# Nanobody contacts on a molybdopterin synthase catalytic subunit

The target was the catalytic subunit of molybdopterin synthase from Micrococcales.

Target sequence: MAVTRAHPDARIVAVTPDELSVTRHLAAVEDRRCGAIATFVGRIRDHDPGVAGEVSGIEYSAHPDAETVLAGIVESLLGRDGDGRDGGAGGPVIVAVSHRTGSLSVGDVALVACVATAHRALAYEVSRELVERIKAELPVWKKQHAVDGTHHWVGL

Starting nanobody, numbered sequentially from its first residue: EVQLVESGGGLVQPGGSLRLSCAASGGTVDYKRSGWFRQAPGKEREFVAAIWLITGLTAYADSVKGRFTISADNSKNTAYLQMNSLKPEDTAVYYCAKGDSQSFTDWGQGTLVTVSS

Predicted starting complex, target first:
């Protein structure tokens, strides 16, 4: 489902089975007022050295409300800094963020978050807070399939 | 150091109810999620329910939806699993799990639930 932006500076907010594009998220936060973009990319890692390359797959599932939760996180960060009202001389805060669901392989991008601001300090601060809140609040989880057909819950 | 302690397990007849509790002790950890898993003899541990403590959102395995309810009392650092309409196939050791930011980091030793006539 396409993200319906409640705030013009939330350029992408998605929980999606579609492959994520880092370059599309970077492009989505381009703004002539912004001199800094902080980017976080979360990728699927190799996790079983005892089985030489025989991981059969990883599947991300999401609660039906996951995208709404993500939108709420973003809106709270924009409301804090969007107009410079919260004690910062901050200027704009522009965000594009997506979390992938479905079947992923090692190396696939599971999370991309871009935060554009006028200057680097705020970009790092907002990016860090966004990623930390996603890890704490976003109701997604993964299930690893071993080559022998067993299932393991990891990373919830 | 942190210990998760499950309680409330036991023997119950089909159709009955049990309420499991999971309390954390021995430390101060700001958990972000709590969950319940179970393991029947000869089977792999399986997911039962989870609660995301900041949002209050919950998730359940299909086999327990409508019968089990997970909840939490954050002031007591305690999670609960209300199990209603219990069936023989619910027989298992039930494990509590809690996590802080990204994953379940701490696990209890388990409490046995037996559903038998």
């Amino acid at each position: 489902m396409a993200v319906t932006r409640a705030h013009p500076d939330a350029r992408i907010v998605a929980v999606t089975p579609d492959e994520l594009s880092v370059t599309r998220h970077l492009a989505a936060v381009e703004d002539r007022r912004c001199g800094a973009i902080a980017t976080f990319v979360g990728r699927i890692r190799d996790h079983d050295p005892g089985v030489a390359g025989e991981v059969s797959g990883i599947e991300y599932s999401a609660h039906p409300d996951a995208e709404t939760v993500l939108a709420g996180i973003v809106e709270s960060l924009l409301g804090r800094d969007g107009d410079g009202r919260d004690g910062g001389a901050g200027g704009p805060v522009i965000v594009a963020v997506s979390h992938r669901t479905g079947s992923l392989s090692v190396g696939d991008v599971a999370l991309v978050a871009c935060v554009a601001t006028a200057h680097r300090a705020l970009a790092y601060e907002v990016s860090r807070e966004l990623v930390e809140r996603i890890k704490a609040e976003l109701p997604v989880w993964k299930k690893q399939h071993a080559v022998d057909g067993t299932h393991h819950w990891v990373g919830l | 150091e942190v210990q998760l302690v499950e309680s409330g397990g036991g023997l119950v007849q089909p159709g009955g109810s049990l309420r499991l509790s999971c309390a954390a002790s021995g430390g101060t950890v700001d958990y972000k999620r709590s969950g319940w898993f179970r393991q029947a003899p000869g089977k792999e541990r399986e997911f039962v329910a989870a609660i995301w403590l900041i949002t209050g959102l919950t998730a359940y395995a299909d086999s327990v939806k409508g019968r089990f309810t997970i909840s939490a009392d954050n002031s007591k650092n305690t999670a609960y699993l209300q199990m209603n309409s219990l069936k023989p196939e619910d027989t298992a050791v039930y494990y509590c799990a809690k996590g802080d930011s990204q994953s379940f980091t701490d696990w209890g030793q388990g409490t046995l639930v037996t559903v038998s006539s």

Every structure and every effect on binding described here was computed by a structure prediction model that judged the interface; none was measured.

## CDR3 against the target's C-terminal end

The first mutant carried F104I. In the starting design, Phe104, in CDR3, packed on the target's final residue, Leu156. With isoleucine there, predicted binding was far stronger, and F104I was carried forward as the new parent sequence. Ile104 lay against target Trp153, Val154, Gly155 and Leu156, and its backbone paired with that of Val154. Elsewhere, the nanobody's Arg33 gained a hydrogen bond to the backbone of target Ala136. Size is a plausible reason: a side chain smaller than phenylalanine may let the loop sit closer to the target.

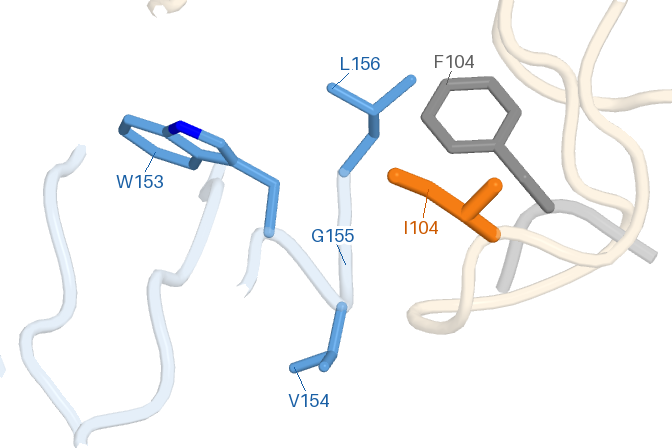
Close-up of F104I, with the old side chain in gray, the new one in orange and target residues Trp153, Val154, Gly155 and Leu156 in blue. Dashes in these pictures mark polar contacts in a single prediction; the text goes by what most predictions agree on, which may be fewer bonds.

The next mutant combined A50S/I104L. Ala50, in CDR2, had only grazed target Leu156, while Ile104 made the contacts just described. The modelled interaction was about as strong as before, so the parent sequence stayed unchanged. Ser50 made no steady contact, and Leu104 kept Gly155 and Leu156 but lost its backbone pairing with Val154. Arg33 exchanged its hydrogen bonds to the backbones of target Lys135, Ala136 and Leu156 for one to Gly155. Leucine and isoleucine are similar in size and greasiness, which may be why little changed.

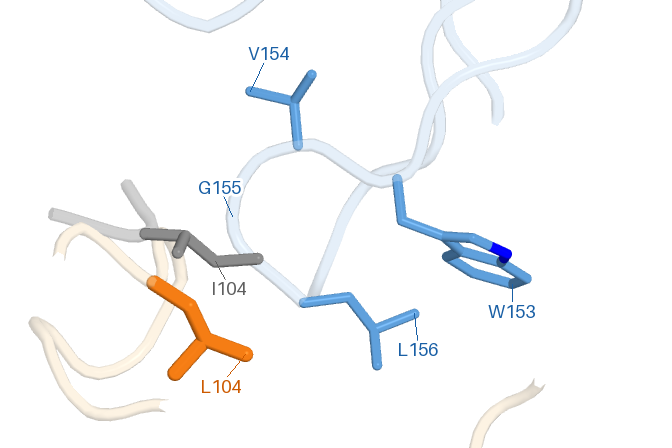
Close-up of I104L, with target residues Trp153, Val154, Gly155 and Leu156.

S103D was then tried alone, with Ile104 still in place. Ser103 sat in CDR3 and brushed lightly against target Val154 and Gly155. The mutant scored level with the parent sequence and was not carried forward. Asp103 formed a salt bridge with target Lys142, and Arg33 gained a hydrogen bond to the backbone of Leu138, but the nanobody's Lys32 lost its packing on Ala136. The new charge pair was perhaps offset by that loss, though the contacts do not settle the matter.

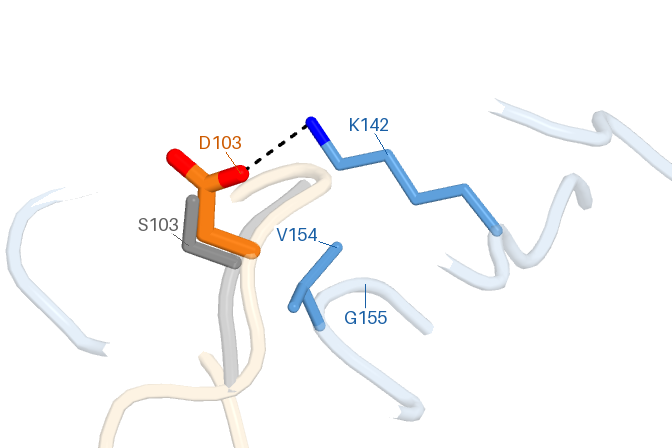
Close-up of S103D, with target residues Lys142, Val154 and Gly155.

## Trp52 and Gln102

W52V/Q102L changed one residue in CDR2 and one in CDR3. In the parent sequence, Trp52 packed on target Pro139, Val140 and Trp141. Gln102 paired through its backbone with Lys135 and Leu156 and packed on Lys135 and Val140. Predicted binding became far weaker, and the double replacement was dropped. Neither new residue could be placed reliably, so there are no new contacts to compare. Valine offers much less surface than tryptophan, which may have contributed, but the two replacements cannot be separated.

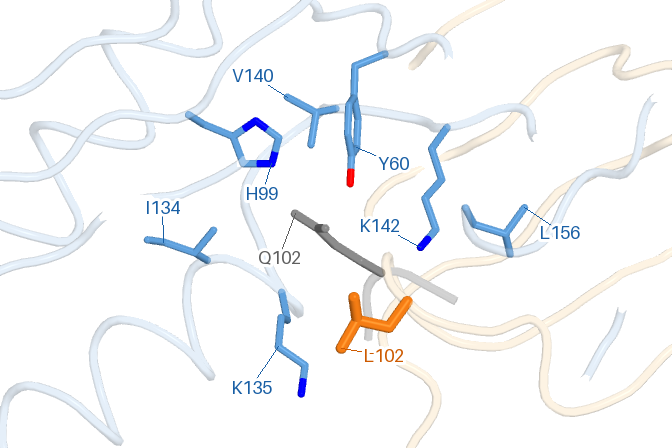
Close-up of Q102L, with target residues Tyr60, His99, Ile134, Lys135, Val140, Lys142 and Leu156.

## Ser34 in CDR1 and Ser101 in CDR3

S34I/S101K came next. Ser34 had made only slight contact with target Leu156, and Ser101 had packed on Lys135. The mutant scored below the parent sequence, which was kept. Ile34 touched Leu156 as lightly as serine had. Lys101 reached much further, with a hydrogen bond to target His99 and packing on His99, Ile134, Lys135 and Val140. Meanwhile, Lys32 lost Ala136, Phe37 lost Leu156 and Trp52 lost Val140. One possible cost was the placing of a positive lysine beside the target's own Lys135.

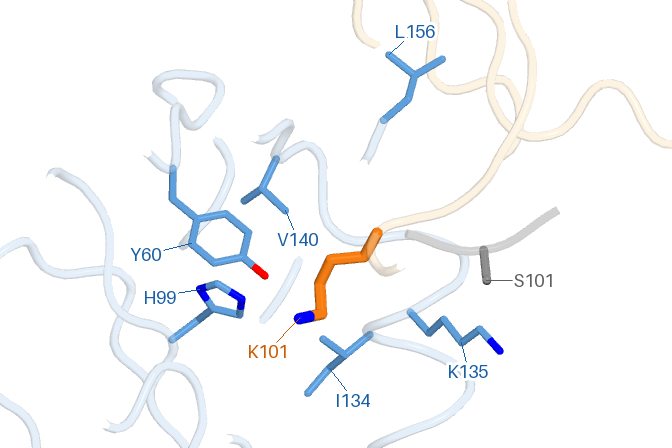
Close-up of S101K, the old binder laid onto the new pose, with target residues Tyr60, His99, Ile134, Lys135, Val140 and Leu156.

A second pair at the same positions, S34Y/S101N, replaced the same two lightly engaged serines. Here too the modelled interaction got weaker, and the parent sequence stood. Tyr34 still made little of Leu156. Asn101 hydrogen-bonded to the backbone of target Ile134, packed on Lys135 and Val140, and paired through its backbone with Leu156. Gln102, however, lost its backbone pairings with Lys135 and Leu156 and its packing on Val140. Both new side chains are bulkier than serine, which may have disturbed the loop; which of them mattered is unknown.

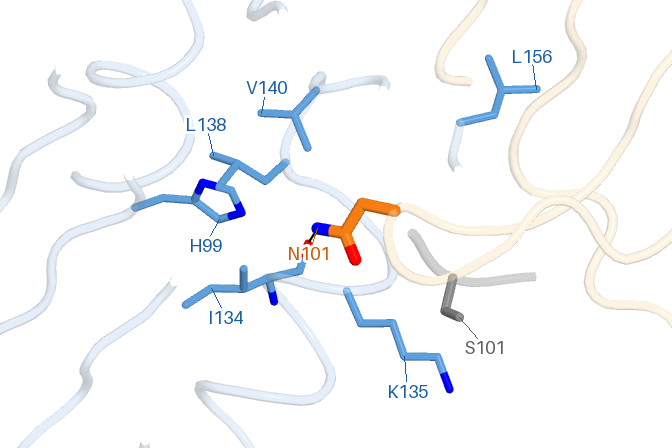
Close-up of S101N, the old binder laid onto the new pose, with target residues His99, Ile134, Lys135, Leu138, Val140 and Leu156.

## CDR2 beside the target's helices

T55V/I104L joined a CDR2 replacement to the leucine already seen at position 104. Thr55 packed on target Val69; Ile104 packed on Trp153 through Leu156 and paired with the backbone of Val154. Predicted binding was stronger, and both replacements were carried forward. Val55 still packed on Val69, while Leu104 kept everything but Trp153. Valine is greasier than threonine and may suit Val69 better. Leucine at 104 had brought no gain alongside A50S, which hints at a contribution from Val55 without proving it.

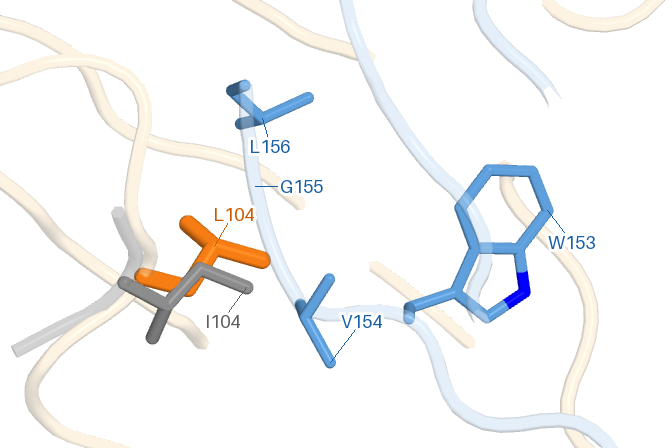
Close-up of I104L, with target residues Trp153, Val154, Gly155 and Leu156.

The single replacement I54R followed. Ile54, also in CDR2, packed on target Ala136 and Glu137. The mutant scored about the same as the parent sequence, which was retained. Arg54 kept its packing on Glu137 and added a salt bridge to it, but no longer packed on Ala136. The attraction between opposite charges may simply have made up for the lost greasy contact.

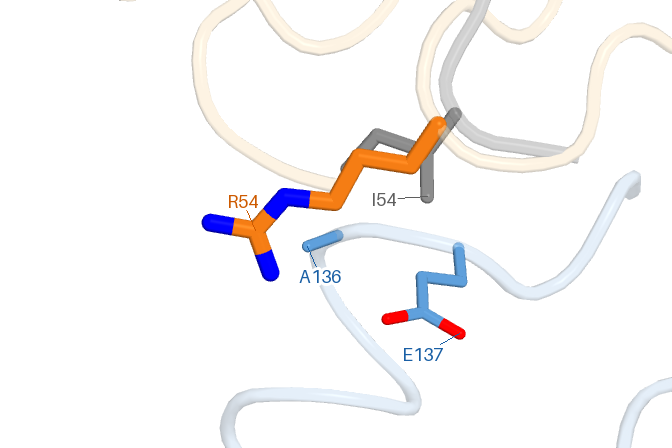
Close-up of I54R, with target residues Ala136 and Glu137.

## Arg33 and the end of CDR3

R33D/L104V altered CDR1 and CDR3 together. The side chain of Arg33 hydrogen-bonded to the backbones of target Lys135, Ala136 and Leu156 and packed on Leu156. Leu104 packed on Val154, Gly155 and Leu156 and paired with the backbone of Val154. The modelled interaction became far weaker, and neither replacement was kept. Val104 reproduced all of leucine's contacts, whereas Asp33 retained only the packing on Leu156. Aspartate is shorter than arginine and carries the opposite charge, so the change at 33 is the likelier cause, although the pair was never split.

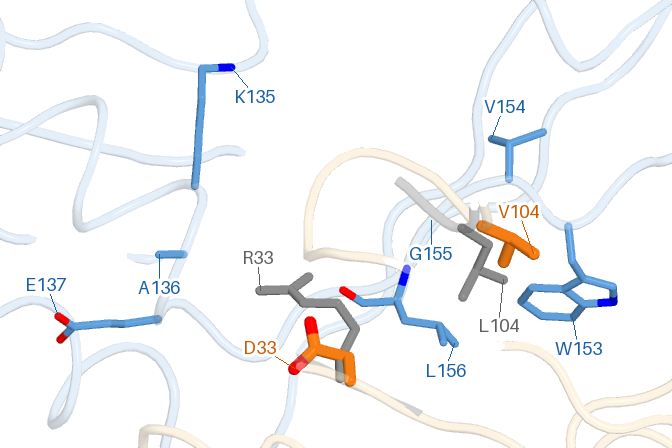
Close-up of L104V and R33D, with target residues Lys135, Ala136, Glu137, Trp153, Val154, Gly155 and Leu156.

S103D/L104S brought aspartate back to position 103, this time beside a serine. Ser103 had only light contacts, with target Lys142, Val154, Gly155 and Leu156, while Leu104 made the contacts listed above. This mutant scored above the parent sequence and replaced it. Asp103 packed on target Lys135 and formed a salt bridge with it, and Ser104 made no steady contact. Arg33 added hydrogen bonds to the backbones of Leu138 and Val140. The pairing of opposite charges probably helped, but the shares of the two replacements remain unknown.

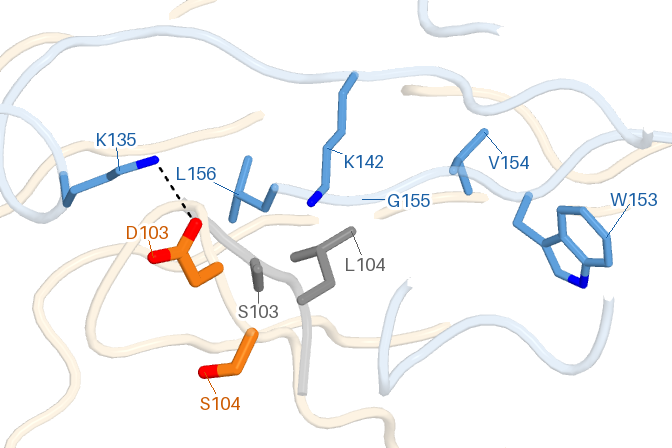
Close-up of S103D and L104S, with target residues Lys135, Lys142, Trp153, Val154, Gly155 and Leu156.

D103Q then tested position 103 alone, removing the residue that held the salt bridge to Lys135. Predicted binding was weaker, and Asp103 stayed. Gln103 still packed on Lys135 and hydrogen-bonded to it, and its backbone hydrogen-bonded to Lys142. Arg33 lost its hydrogen bonds to the backbones of Ala136, Leu138 and Val140. Glutamine is neutral and cannot replace the salt bridge, a likely reason for the decline.

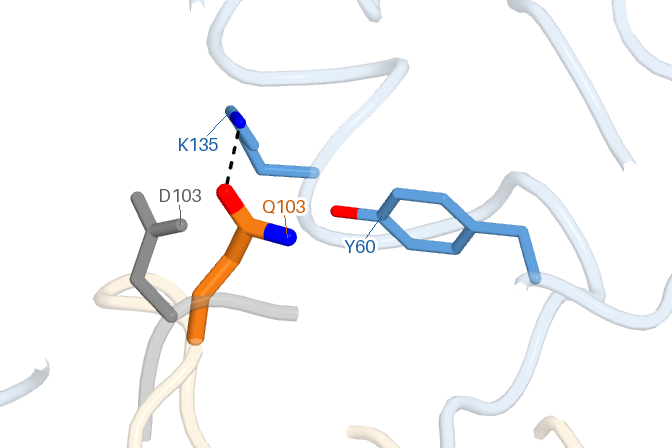
Close-up of D103Q, with target residues Tyr60 and Lys135.

## CDR3 core, CDR1 and CDR2

D100N/Q102W changed two CDR3 residues. Asp100 barely met target Ala136. Gln102 was far busier: its side chain hydrogen-bonded to His99 and to the backbone of Ile134, its backbone bonded with Lys135 and Lys142, and it packed on Lys135 and Val140. The mutant scored below the parent sequence and was set aside. Neither Asn100 nor Trp102 made a steady contact, and Arg33 again lost three of its hydrogen bonds. Tryptophan may be too bulky for the place glutamine occupied.

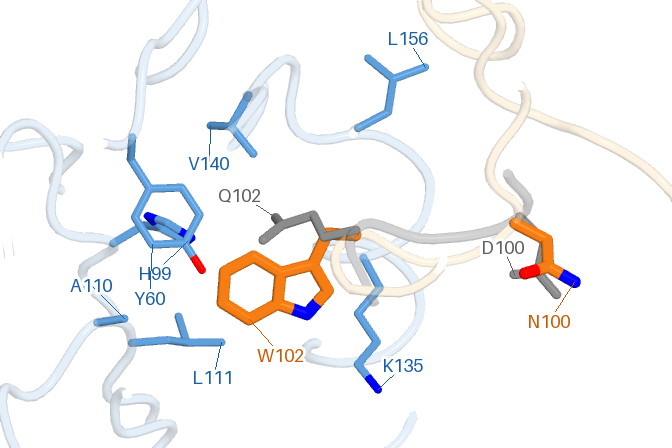
Close-up of Q102W and D100N, with target residues Tyr60, His99, Ala110, Leu111, Lys135, Val140 and Leu156.

K32Y/V55T paired a CDR1 replacement with a return to threonine at position 55. Lys32 touched target Ala136 only lightly, and Val55 packed on Val69. Predicted binding was far weaker, so the parent sequence remained in place. Tyr32 packed on Ala136, but Thr55 left Val69 and merely skimmed Glu137, while Arg33 lost its bonds to Ala136, Leu138 and Val140. Threonine's greater polarity may suit Val69 less well, though this hardly accounts for so large a drop, and Tyr32 may share the blame.

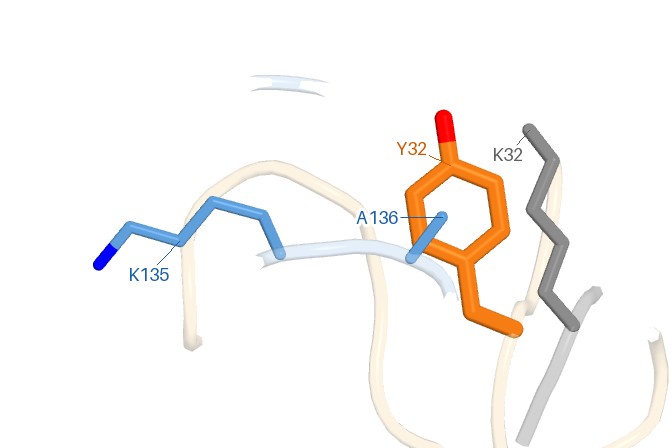
Close-up of K32Y, with target residues Lys135 and Ala136.

I54N/Q102W tried tryptophan at 102 again, now with a polar residue in CDR2. Ile54 packed on target Glu137, and Gln102 held the network described above. The modelled interaction was weaker, and the parent sequence was retained. Asn54 still packed on Glu137 and hydrogen-bonded to the backbone of Ala136. Trp102 this time packed broadly, on His99, Leu111, Ile134, Lys135 and Val140, and kept its backbone pairing with Lys135. The added surface perhaps did not repay the loss of glutamine's hydrogen bonds, but Asn54 could also have contributed.

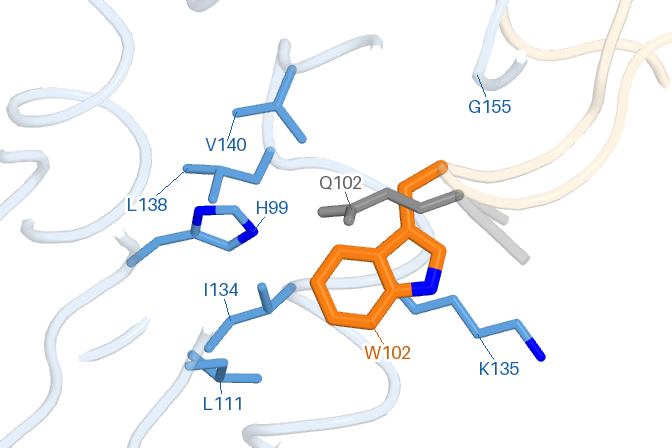
Close-up of Q102W, with target residues His99, Leu111, Ile134, Lys135, Leu138, Val140 and Gly155.

K32M/W52I returned to Trp52, which packed on target Pro139, Val140 and Trp141, and to Lys32, with its faint contact to Ala136. The mutant scored far below the parent sequence and was rejected. The nanobody shifted on the target. Met32 made no steady contact, and Ile52 packed on Glu137 and Pro139 but not on Val140 or Trp141. Isoleucine is smaller than tryptophan and not aromatic, which probably cost contact here.

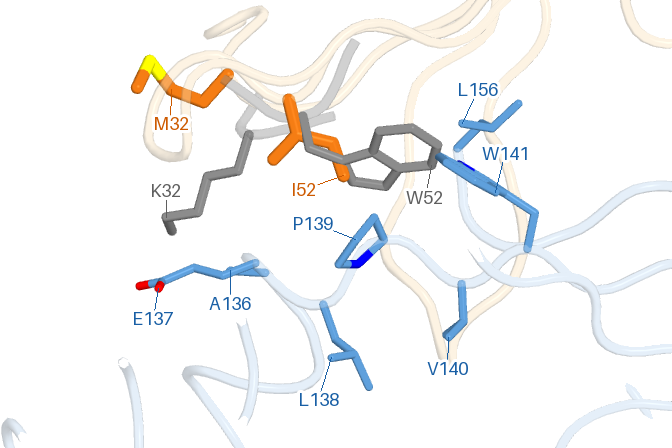
Close-up of W52I and K32M, with target residues Ala136, Glu137, Leu138, Pro139, Val140, Trp141 and Leu156.

R33S/W52F replaced Arg33, by now bonded to the backbones of target Lys135, Ala136, Leu138, Val140 and Leu156, together with Trp52. Predicted binding was weaker, and the parent sequence was kept. The pose shifted again. Phe52 held Pro139, Val140 and Trp141 and added Leu156, while Ser33 kept its packing on Leu156 but had a single hydrogen bond, to the backbone of Gly155. Serine is much shorter than arginine, which may explain the lost bonds, though the effects of the two replacements were not separated.

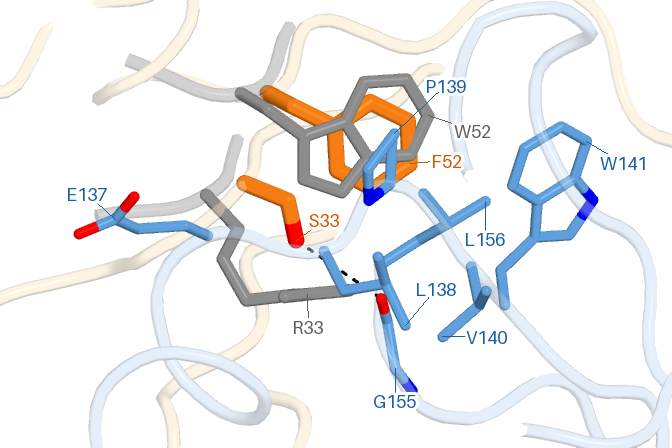
Close-up of W52F and R33S, with target residues Glu137, Leu138, Pro139, Val140, Trp141, Gly155 and Leu156.

## The best design and what the target favors

The best design overall was the parent sequence established by S103D/L104S. It differed from the starting nanobody by T55V/S103D/F104S, and its predicted binding was far stronger.

Final nanobody sequence: EVQLVESGGGLVQPGGSLRLSCAASGGTVDYKRSGWFRQAPGKEREFVAAIWLIVGLTAYADSVKGRFTISADNSKNTAYLQMNSLKPEDTAVYYCAKGDSQDSTDWGQGTLVTVSS

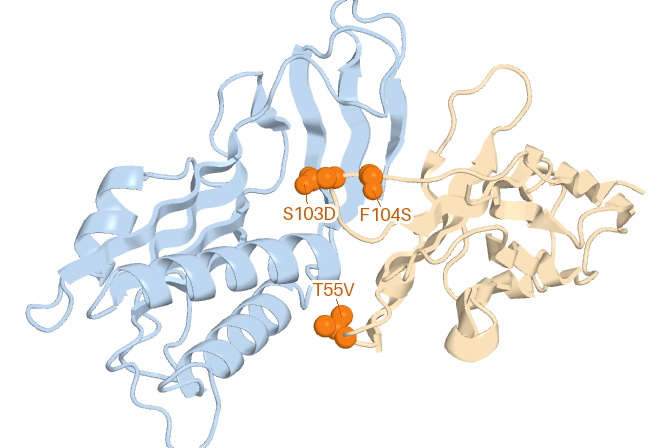
The whole final complex, with the target in pale blue, the nanobody in pale orange and the side chains that differ from the start as orange spheres.

The predictions favored a long, positively charged arginine at position 33, where it could reach several backbone groups between target Lys135 and Leu156. They also favored a large aromatic residue at 52, against Pro139, Val140 and Trp141: valine and isoleucine accompanied large losses, and phenylalanine a smaller one. Glutamine suited 102, where leucine and tryptophan both appeared in weaker mutants. All these replacements were made in pairs, so the lessons are probable rather than isolated.

At 103, an acidic residue facing Lys135 was favored once serine occupied 104; there, glutamine alone weakened the prediction. Beside Ile104, the same aspartate met Lys142 instead and brought no gain. Position 104 favored something smaller than phenylalanine, as isoleucine showed by itself, and serine served well in combination with Asp103. A greasy valine at 55, against Val69, looked better than threonine, but never in a test of its own. Position 54 tolerated arginine near Glu137.

The predictions advised against shortening Arg33 or reversing its charge, shrinking Trp52, and neutralizing Asp103. Larger residues at 101 are also best avoided, with the reservation that both were tried alongside changes at 34. More contacts did not guarantee a better prediction: Lys101 and the second Trp102 each touched more of the target, yet their mutants scored lower.